Design review of a nanobody against an outer membrane efflux protein

The starting design was a 115-residue nanobody (VHH) modelled against a helical face of an outer membrane efflux protein from Gammaproteobacteria. All structures and binding outcomes here were computed, and none was checked by experiment.

Target sequence, possibly a single domain of the protein: MLALEESENAFSDYDKRQQRLVSLMRQSDASRSAARLASVQYREGTADFLVLLDAERERLAAEDSQAQAEIELYRGIVAIYKALGGGWQPQA

Starting nanobody: QVQLVESGGALVQPGGSLRLSCAASGFPVPIIYARWYRQAPGKEREWVAGMPADETDASYEDSVKGRFTISRDDARNTVYLQMNSLKPEDTAVYYCNVHSNKQYWGQGTQVTVSS

This is the structural model for those sequences.
Amino acid sequence: MLALEESENAFSDYDKRQQRLVSLMRQSDASRSAARLASVQYREGTADFLVLLDAERERLAAEDSQAQAEIELYRGIVAIYKALGGGWQPQA
Amino acid sequence: QVQLVESGGALVQPGGSLRLSCAASGFPVPIIYARWYRQAPGKEREWVAGMPADETDASYEDSVKGRFTISRDDARNTVYLQMNSLKPEDTAVYYCNVHSNKQYWGQGTQVTVSS
Repeated sequence: MLALEESENAFSDYDKRQQRLVSLMRQSDASRSAARLASVQYREGTADFLVLLDAERERLAAEDSQAQAEIELYRGIVAIYKALGGGWQPQA
Repeated sequence: QVQLVESGGALVQPGGSLRLSCAASGFPVPIIYARWYRQAPGKEREWVAGMPADETDASYEDSVKGRFTISRDDARNTVYLQMNSLKPEDTAVYYCNVHSNKQYWGQGTQVTVSS
């Protein structure tokens, strides 16, 4: 009973972390597209350097958020592994 | 052992079509996101397309939108890039990038668009 509930909770939490990571990966792709556009506009003289810098900062922030969500997803995998009784063996 | 193997790159004439494949095997957890990048000689690698593994909300770099389509065959664990109306500017090495437990990269497949 308790072990089954722990497993169901671990899978539910993993699913939520996965959805968040997918959302942040989409945000990272959109920010790459926006930074690319800003770079073109800067080269063509229709945007100044501060516009380009802001777009690059947003891209880096989105990539950092994605990296943090990747770590949280990994922690969710470990939680599932632990809830299923864990095959992680001590050294002996 | 994790493997990502791209294939389908070839020499084609302008206006032609190609379908690139990215076969995935040995992953510890399912793929959740897939992307294609490309790198022309002497240029930085650039993002081309991306999509979640459920194939919703695919997105594309502006210069390929309407010409390229990213898709996935879950049964074969393979990601595709259908490239139509190819132009000389599309000449590059194309790389598959996927996320499962972490990001993985393929070795690339060469696409050349020339008369």

Numbering is sequential along each chain and follows no antibody scheme. In the binder's CDR1, I32 lay against target Q18, L21 and V22, while Y33 and R35 converged on target M25 and D29. In CDR2, P52 rested on target V22 and R26, and D57 formed a salt bridge with that arginine. H99 of CDR3 met target L21, M25 and E70. From the framework, W47 covered target D29, R32 and S33, hydrogen bonding to the aspartate, and E46 paired with target R36. Each mutant was built on the best design so far, called the baseline, and compared with it.

The first mutant was Y33→E/G50→T/N101→V. Binder Y33 had lain across target M25, R26 and D29 and hydrogen bonded to D29, while G50 grazed target D29 and N101 grazed target I77. For this combination, predicted binding was far lower. No reliable placement emerged. A glutamate near target D29 could have been repelled, but its effect could not be separated from the others.

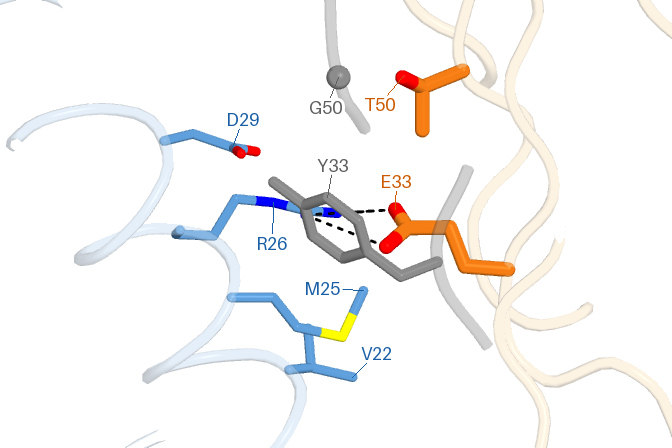
Y33→E and G50→T near target V22, M25, R26 and D29, with old side chains gray, new ones orange and target residues blue. Each close-up shows one of several predicted models, with close polar atoms joined by dashes; a bond that most other predictions lack is treated as absent in the text.

V29→L/Y33→P/Q103→E changed the same tyrosine along with binder V29, which had no steady contact, and Q103, which brushed target Q66 and E70. The mutant showed greatly reduced binding in the prediction. Its position on the target was uncertain. Losing the tyrosine was a plausible cause, though not an isolated one.

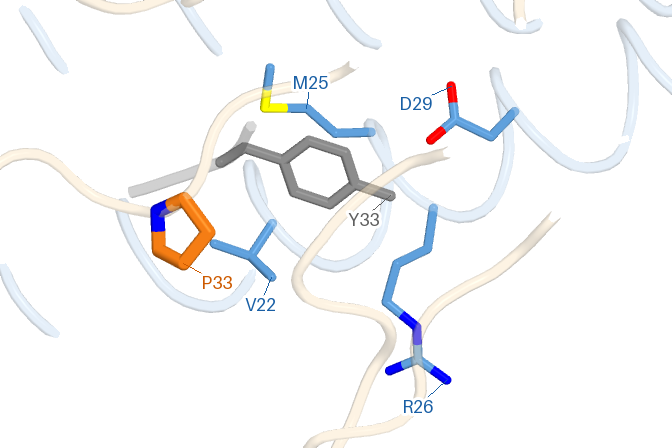
Y33→P laid onto the baseline pose, beside target V22, M25, R26 and D29.

I32→L/Y33→H/R35→S altered the CDR1 patch. Besides Y33, it replaced I32, which sat on target Q18, L21 and V22, and R35, which formed a salt bridge with target D29 and hydrogen bonds to target Q66 and the M25 backbone. Introducing these replacements sharply lowered predicted affinity. No dependable complex was modelled, perhaps because so much of the interface changed at once.

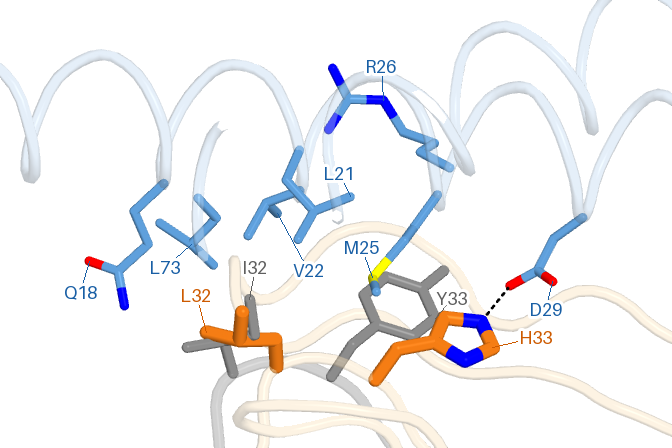
I32→L and Y33→H with target Q18, L21, V22, M25, R26, D29 and L73.

Y33→G removed only the side chain that covered target M25, R26 and D29. Swapped into the baseline, it impaired predicted binding. Binder G33 scarcely reached target M25, and I32 lost target V22. Binder P52 gained contact with target M25, and new hydrogen bonds ran from Y37 to target R32 and from H99 to target E70. These apparently did not make up for the missing ring and hydroxyl.

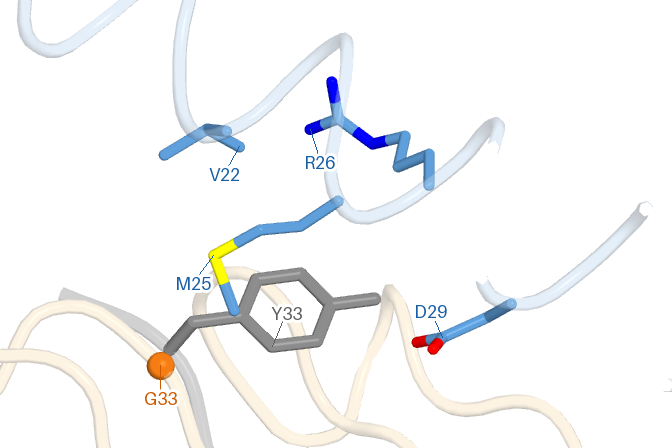
Y33→G with target V22, M25, R26 and D29.

Y33→D put a short acid where the tyrosine had hydrogen bonded to target D29. The effect on computed binding was strongly negative. The nanobody could not be placed with confidence. Aspartate probably gave up the ring's packing while bringing negative charge toward the target's own aspartate.

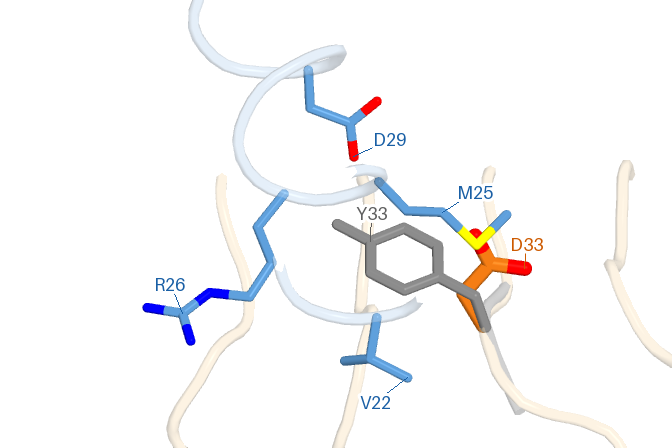
Y33→D superimposed on the baseline pose, with target V22, M25, R26 and D29.

Y33→P was then evaluated alone, again replacing the ring that lay on target M25, R26 and D29. This mutant was predicted to bind far more weakly than the baseline, and it found no convincing pose. Proline offers neither an aromatic surface nor a hydrogen bond donor, and it may also have strained the backbone.

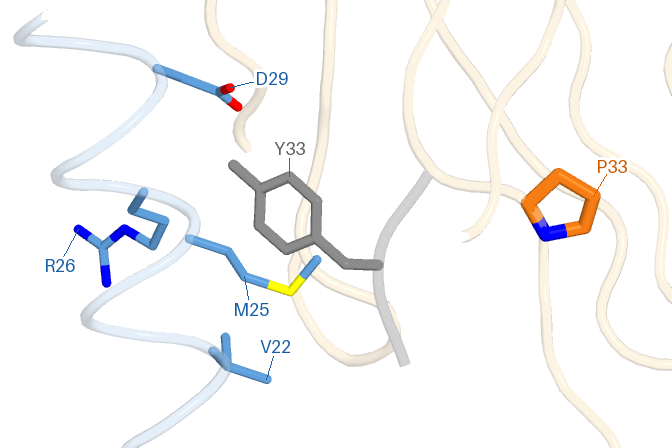
The single replacement Y33→P laid onto the baseline pose, with target V22, M25, R26 and D29.

Y33→T exchanged the tyrosine spanning target M25 to D29 for a small, branched alcohol. For this replacement, modelled binding was much lower. There was no trustworthy interface to inspect. A hydroxyl so near the backbone presumably could not stand in for tyrosine's reach and surface, although the contacts did not explain why glycine had cost less.

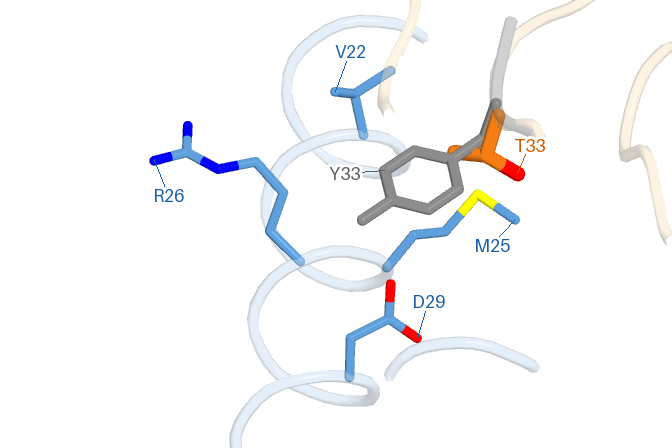
Y33→T overlaid on the baseline pose, near target V22, M25, R26 and D29.

I32→R/G50→A/Q103→Y replaced the isoleucine on target Q18, L21 and V22, the glycine near target D29, and the glutamine near target Q66 and E70. The mutant showed greatly reduced predicted binding. Its placement was unresolved even with Y33 intact. A charged arginine facing nonpolar target L21 and V22 was a reasonable suspect, but either companion could have contributed.

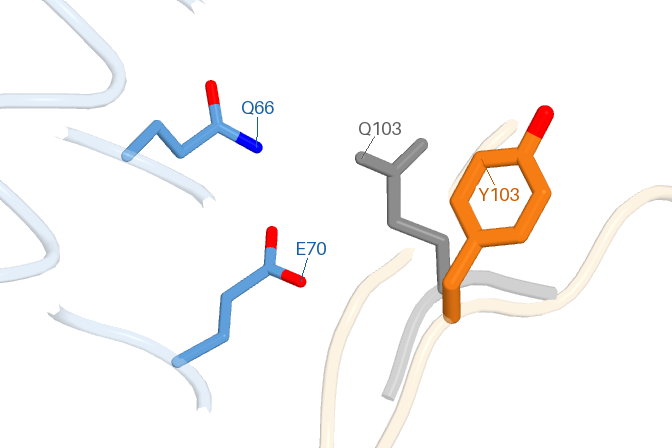
Q103→Y laid onto the baseline pose, beside target Q66 and E70.

Q103→N shortened the CDR3 amide that lightly touched target Q66 and E70. Introducing it kept predicted affinity about the same, and it was not carried forward. Binder N103 still grazed target E70, suggesting that a conservative change to so marginal a contact mattered little.

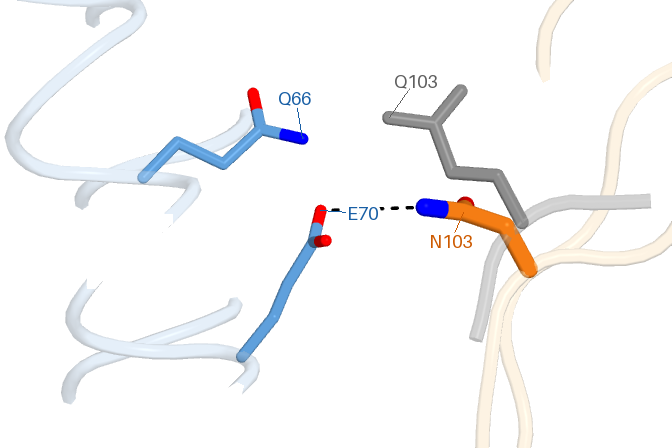
Q103→N with target Q66 and E70.

Y33→I/G50→H/P52→L changed the tyrosine on target M25, R26 and D29, the glycine beside target D29, and the proline on target V22 and R26. Swapped into the baseline, the set severely impaired computed binding. No pose could be assigned reliably. Loss of the tyrosine and crowding by larger CDR2 side chains were both possible reasons.

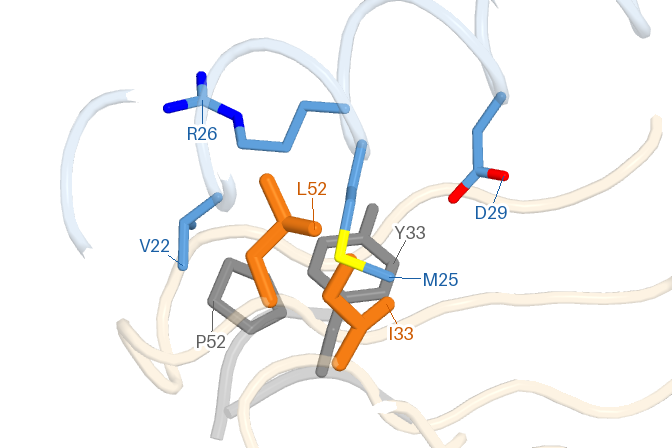
Y33→I and P52→L superimposed on the baseline pose, with target V22, M25, R26 and D29.

H99→Y enlarged the CDR3 ring resting on target L21, M25 and E70. The predicted effect on binding was roughly neutral, so the baseline kept histidine. Binder Y99 preserved those contacts and also reached target L73. The site seemed to accept either ring, with no evident benefit from the extra surface.

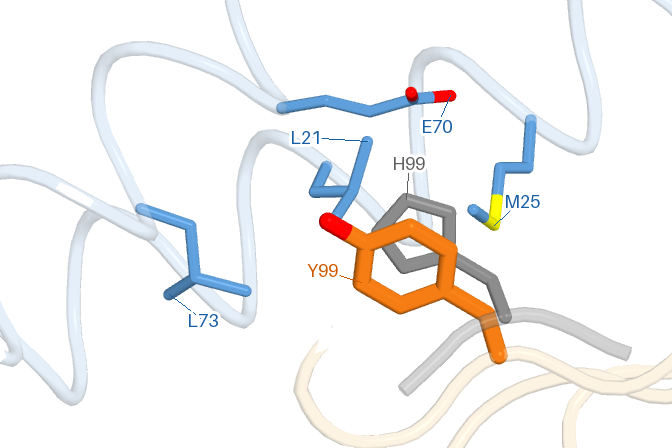
H99→Y with target L21, M25, E70 and L73.

R35→K exchanged one positive side chain for another. The arginine had paired with target D29, lain against target M25, and hydrogen bonded to that residue's backbone and to target Q66, all near the like charge of target R32. On evaluation, this mutant was expected to bind more weakly than the baseline. Binder K35 kept the salt bridge and stayed near target R32 but lost target M25 and Q66, while Y33 no longer packed against target D29. Lysine probably could not reproduce the spread of hydrogen bonds from arginine's broad tip.

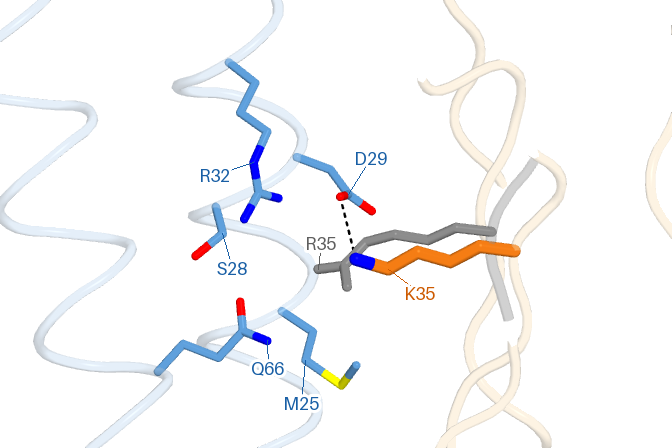
R35→K with target M25, S28, D29, R32 and Q66.

S59→N lengthened a CDR2 residue that had only skimmed target D29. For this replacement, predicted binding was higher, and the mutant became the baseline. Binder N59 settled against target D29 and A30. Binder Y33 gained a hydrogen bond to the target R26 backbone and K65 gained one to target S33, although P52 lost target R26. The larger side chain likely filled a gap against the helix and helped its neighbours seat.

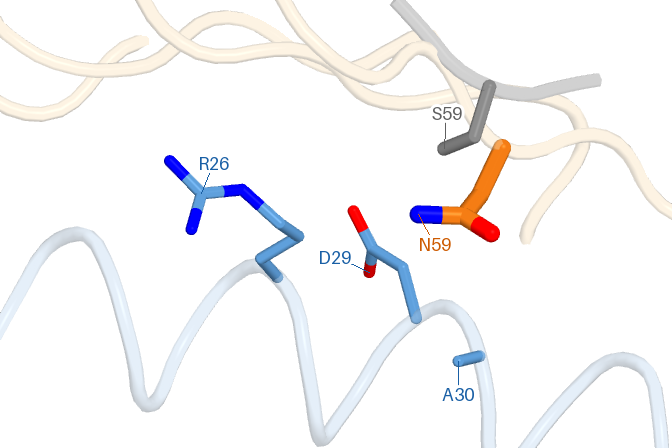
S59→N with target R26, D29 and A30.

P52→V, made with N59 in place, replaced a proline that now rested on target V22. The mutant showed greatly reduced binding in the model. Binder V52 touched both target V22 and R26, and E46 gained packing against target R36. However, Y33 lost its contact with target V22 and its hydrogen bonds to the backbone of target M25 and R26. Proline may have held CDR2 in a shape that let the tyrosine sit closely.

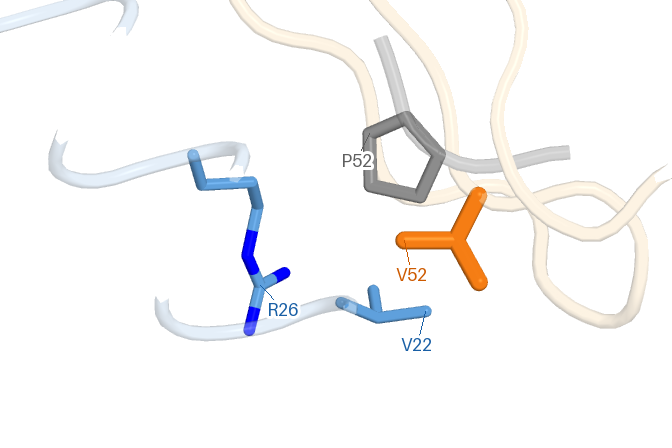
P52→V with target V22 and R26.

R35→L/Q103→H/Y104→W replaced the arginine engaging target M25, D29 and Q66, the glutamine that in this baseline hydrogen bonded to target E70, and a tyrosine with no lasting contact. Introducing the set greatly lowered predicted affinity. The nanobody adopted a different pose, with L35 on target Y81, H103 on target P90, and W104 still unengaged. Removing the positive partner of target D29 may have released the original arrangement, though R35→L was not tested alone.

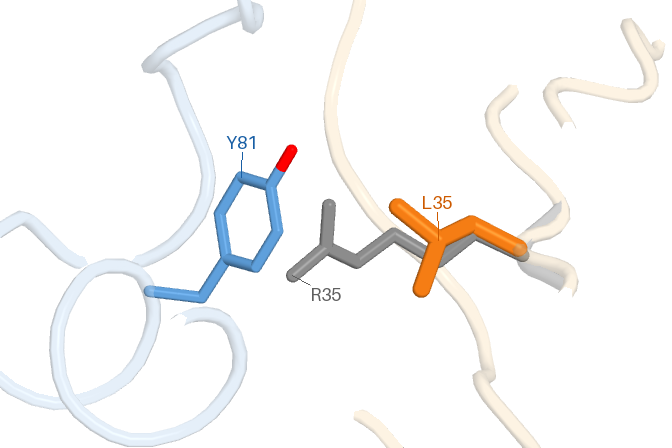
R35→L beside target Y81, with the old binder laid onto the new pose.

D57→L/S100→P/K102→S spanned CDR2 and CDR3. Binder D57 had formed a salt bridge with target R26, S100 had grazed target L73, and K102 had no regular partner. Swapped into the baseline, these replacements severely impaired modelled binding. The pose shifted. Binder L57 touched target R26 without the charge pairing, P100 lay on target L73, V29 reached target I77, and S102 and H99 hydrogen bonded to target E70. Meanwhile Y33 lost target V22 and its bonds to the target M25 and R26 backbone. The new contacts apparently did not offset the lost salt bridge and displaced tyrosine.

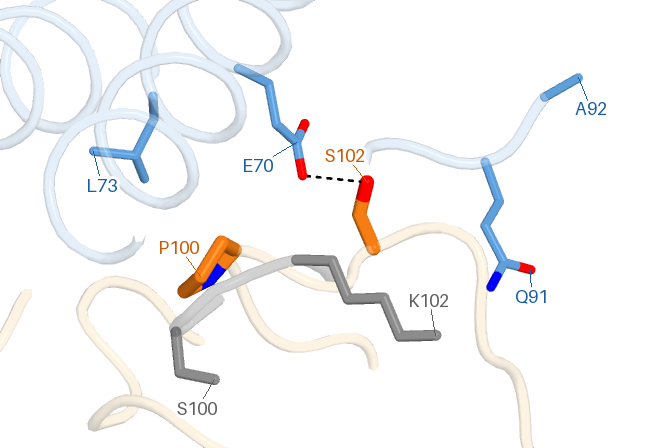
S100→P and K102→S with target E70, L73, Q91 and A92.

V29→W/R35→K/N59→F changed a valine that now just brushed target Y14, the arginine on target M25, D29 and Q66, and the asparagine on target D29 and A30. The effect on predicted binding was positive, and all three replacements entered the baseline. Binder W29 nestled against target Y14, I77, I80 and Y81 and hydrogen bonded to Y81. Binder F59 covered target R26, D29 and A30, while K35 kept the salt bridge to target D29 but gave up target M25 and Q66. Target R26 gained packing from binder P52, a salt bridge from D54 and a hydrogen bond from T56. Binder Y33 and P52 lost target V22, and Y33 lost its bond to the target R26 backbone. Since R35→K alone had been unfavorable in the starting design, one or both new aromatic rings probably supplied the gain by burying more surface, but no mutant isolated them.

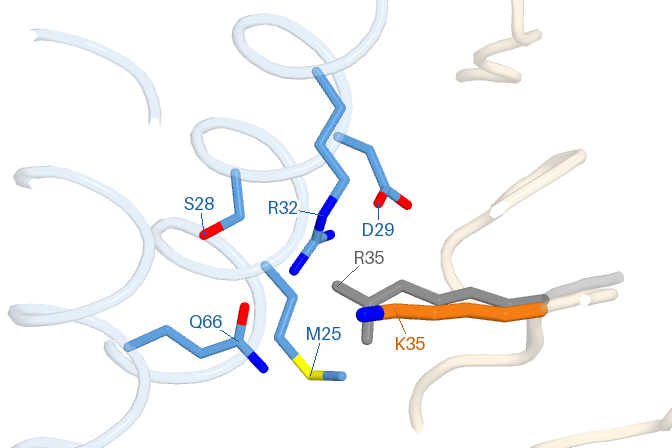
R35→K within the combined mutant, with target M25, S28, D29, R32 and Q66.

That mutant was the best design overall. It differed from the start by V29→W/R35→K/S59→F, had a confidently modelled interface, and was predicted to bind far better than the starting nanobody.

Final nanobody: QVQLVESGGALVQPGGSLRLSCAASGFPWPIIYAKWYRQAPGKEREWVAGMPADETDAFYEDSVKGRFTISRDDARNTVYLQMNSLKPEDTAVYYCNVHSNKQYWGQGTQVTVSS

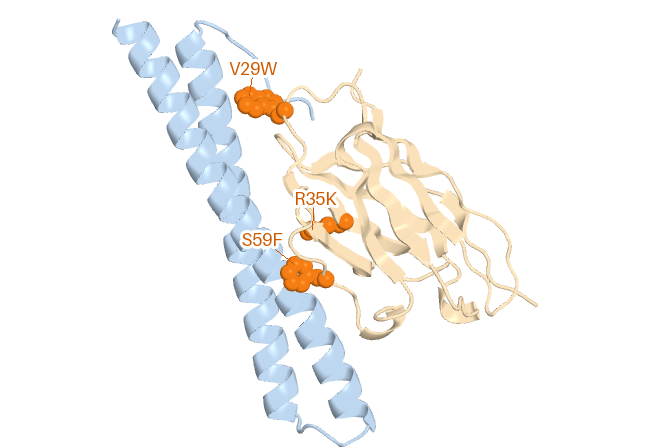
The whole final complex, with the target pale blue, the binder pale orange and the side chains that differ from the start shown as orange spheres.

Taken together, the predictions favored a binder centred on the helical stretch around target M25, R26 and D29. Binder position 33 called for tyrosine, with a ring for packing and a hydroxyl for hydrogen bonding, and every mutant that replaced it fared worse. Target D29 was also met by binder W47 and a positive residue at 35, where arginine beat lysine in the direct comparison, although the best design carried lysine. Target R26 was surrounded by acidic and polar CDR2 residues, D54, T56 and D57, and proline was strongly preferred to valine at binder position 52.

Around that centre, the predictions favored more coverage at binder position 59, from asparagine alone or phenylalanine in combination. The best combination also set a tryptophan at binder position 29 against the largely hydrophobic patch of target Y14, I77, I80 and Y81. It retained nonpolar I32 on target L21 and V22, and its framework met target S33 through Y60 and K65 and target R36 through E61 and D62. Near target E70, binder position 99 accepted histidine or tyrosine, and 103 accepted glutamine or asparagine. The predictions argued against replacing Y33 or disturbing its seat on the helix, even in exchange for new contacts elsewhere. Less certainly, since the evidence came from combined replacements, they also argued against adding charge at binder position 32 or removing it at 35 or 57.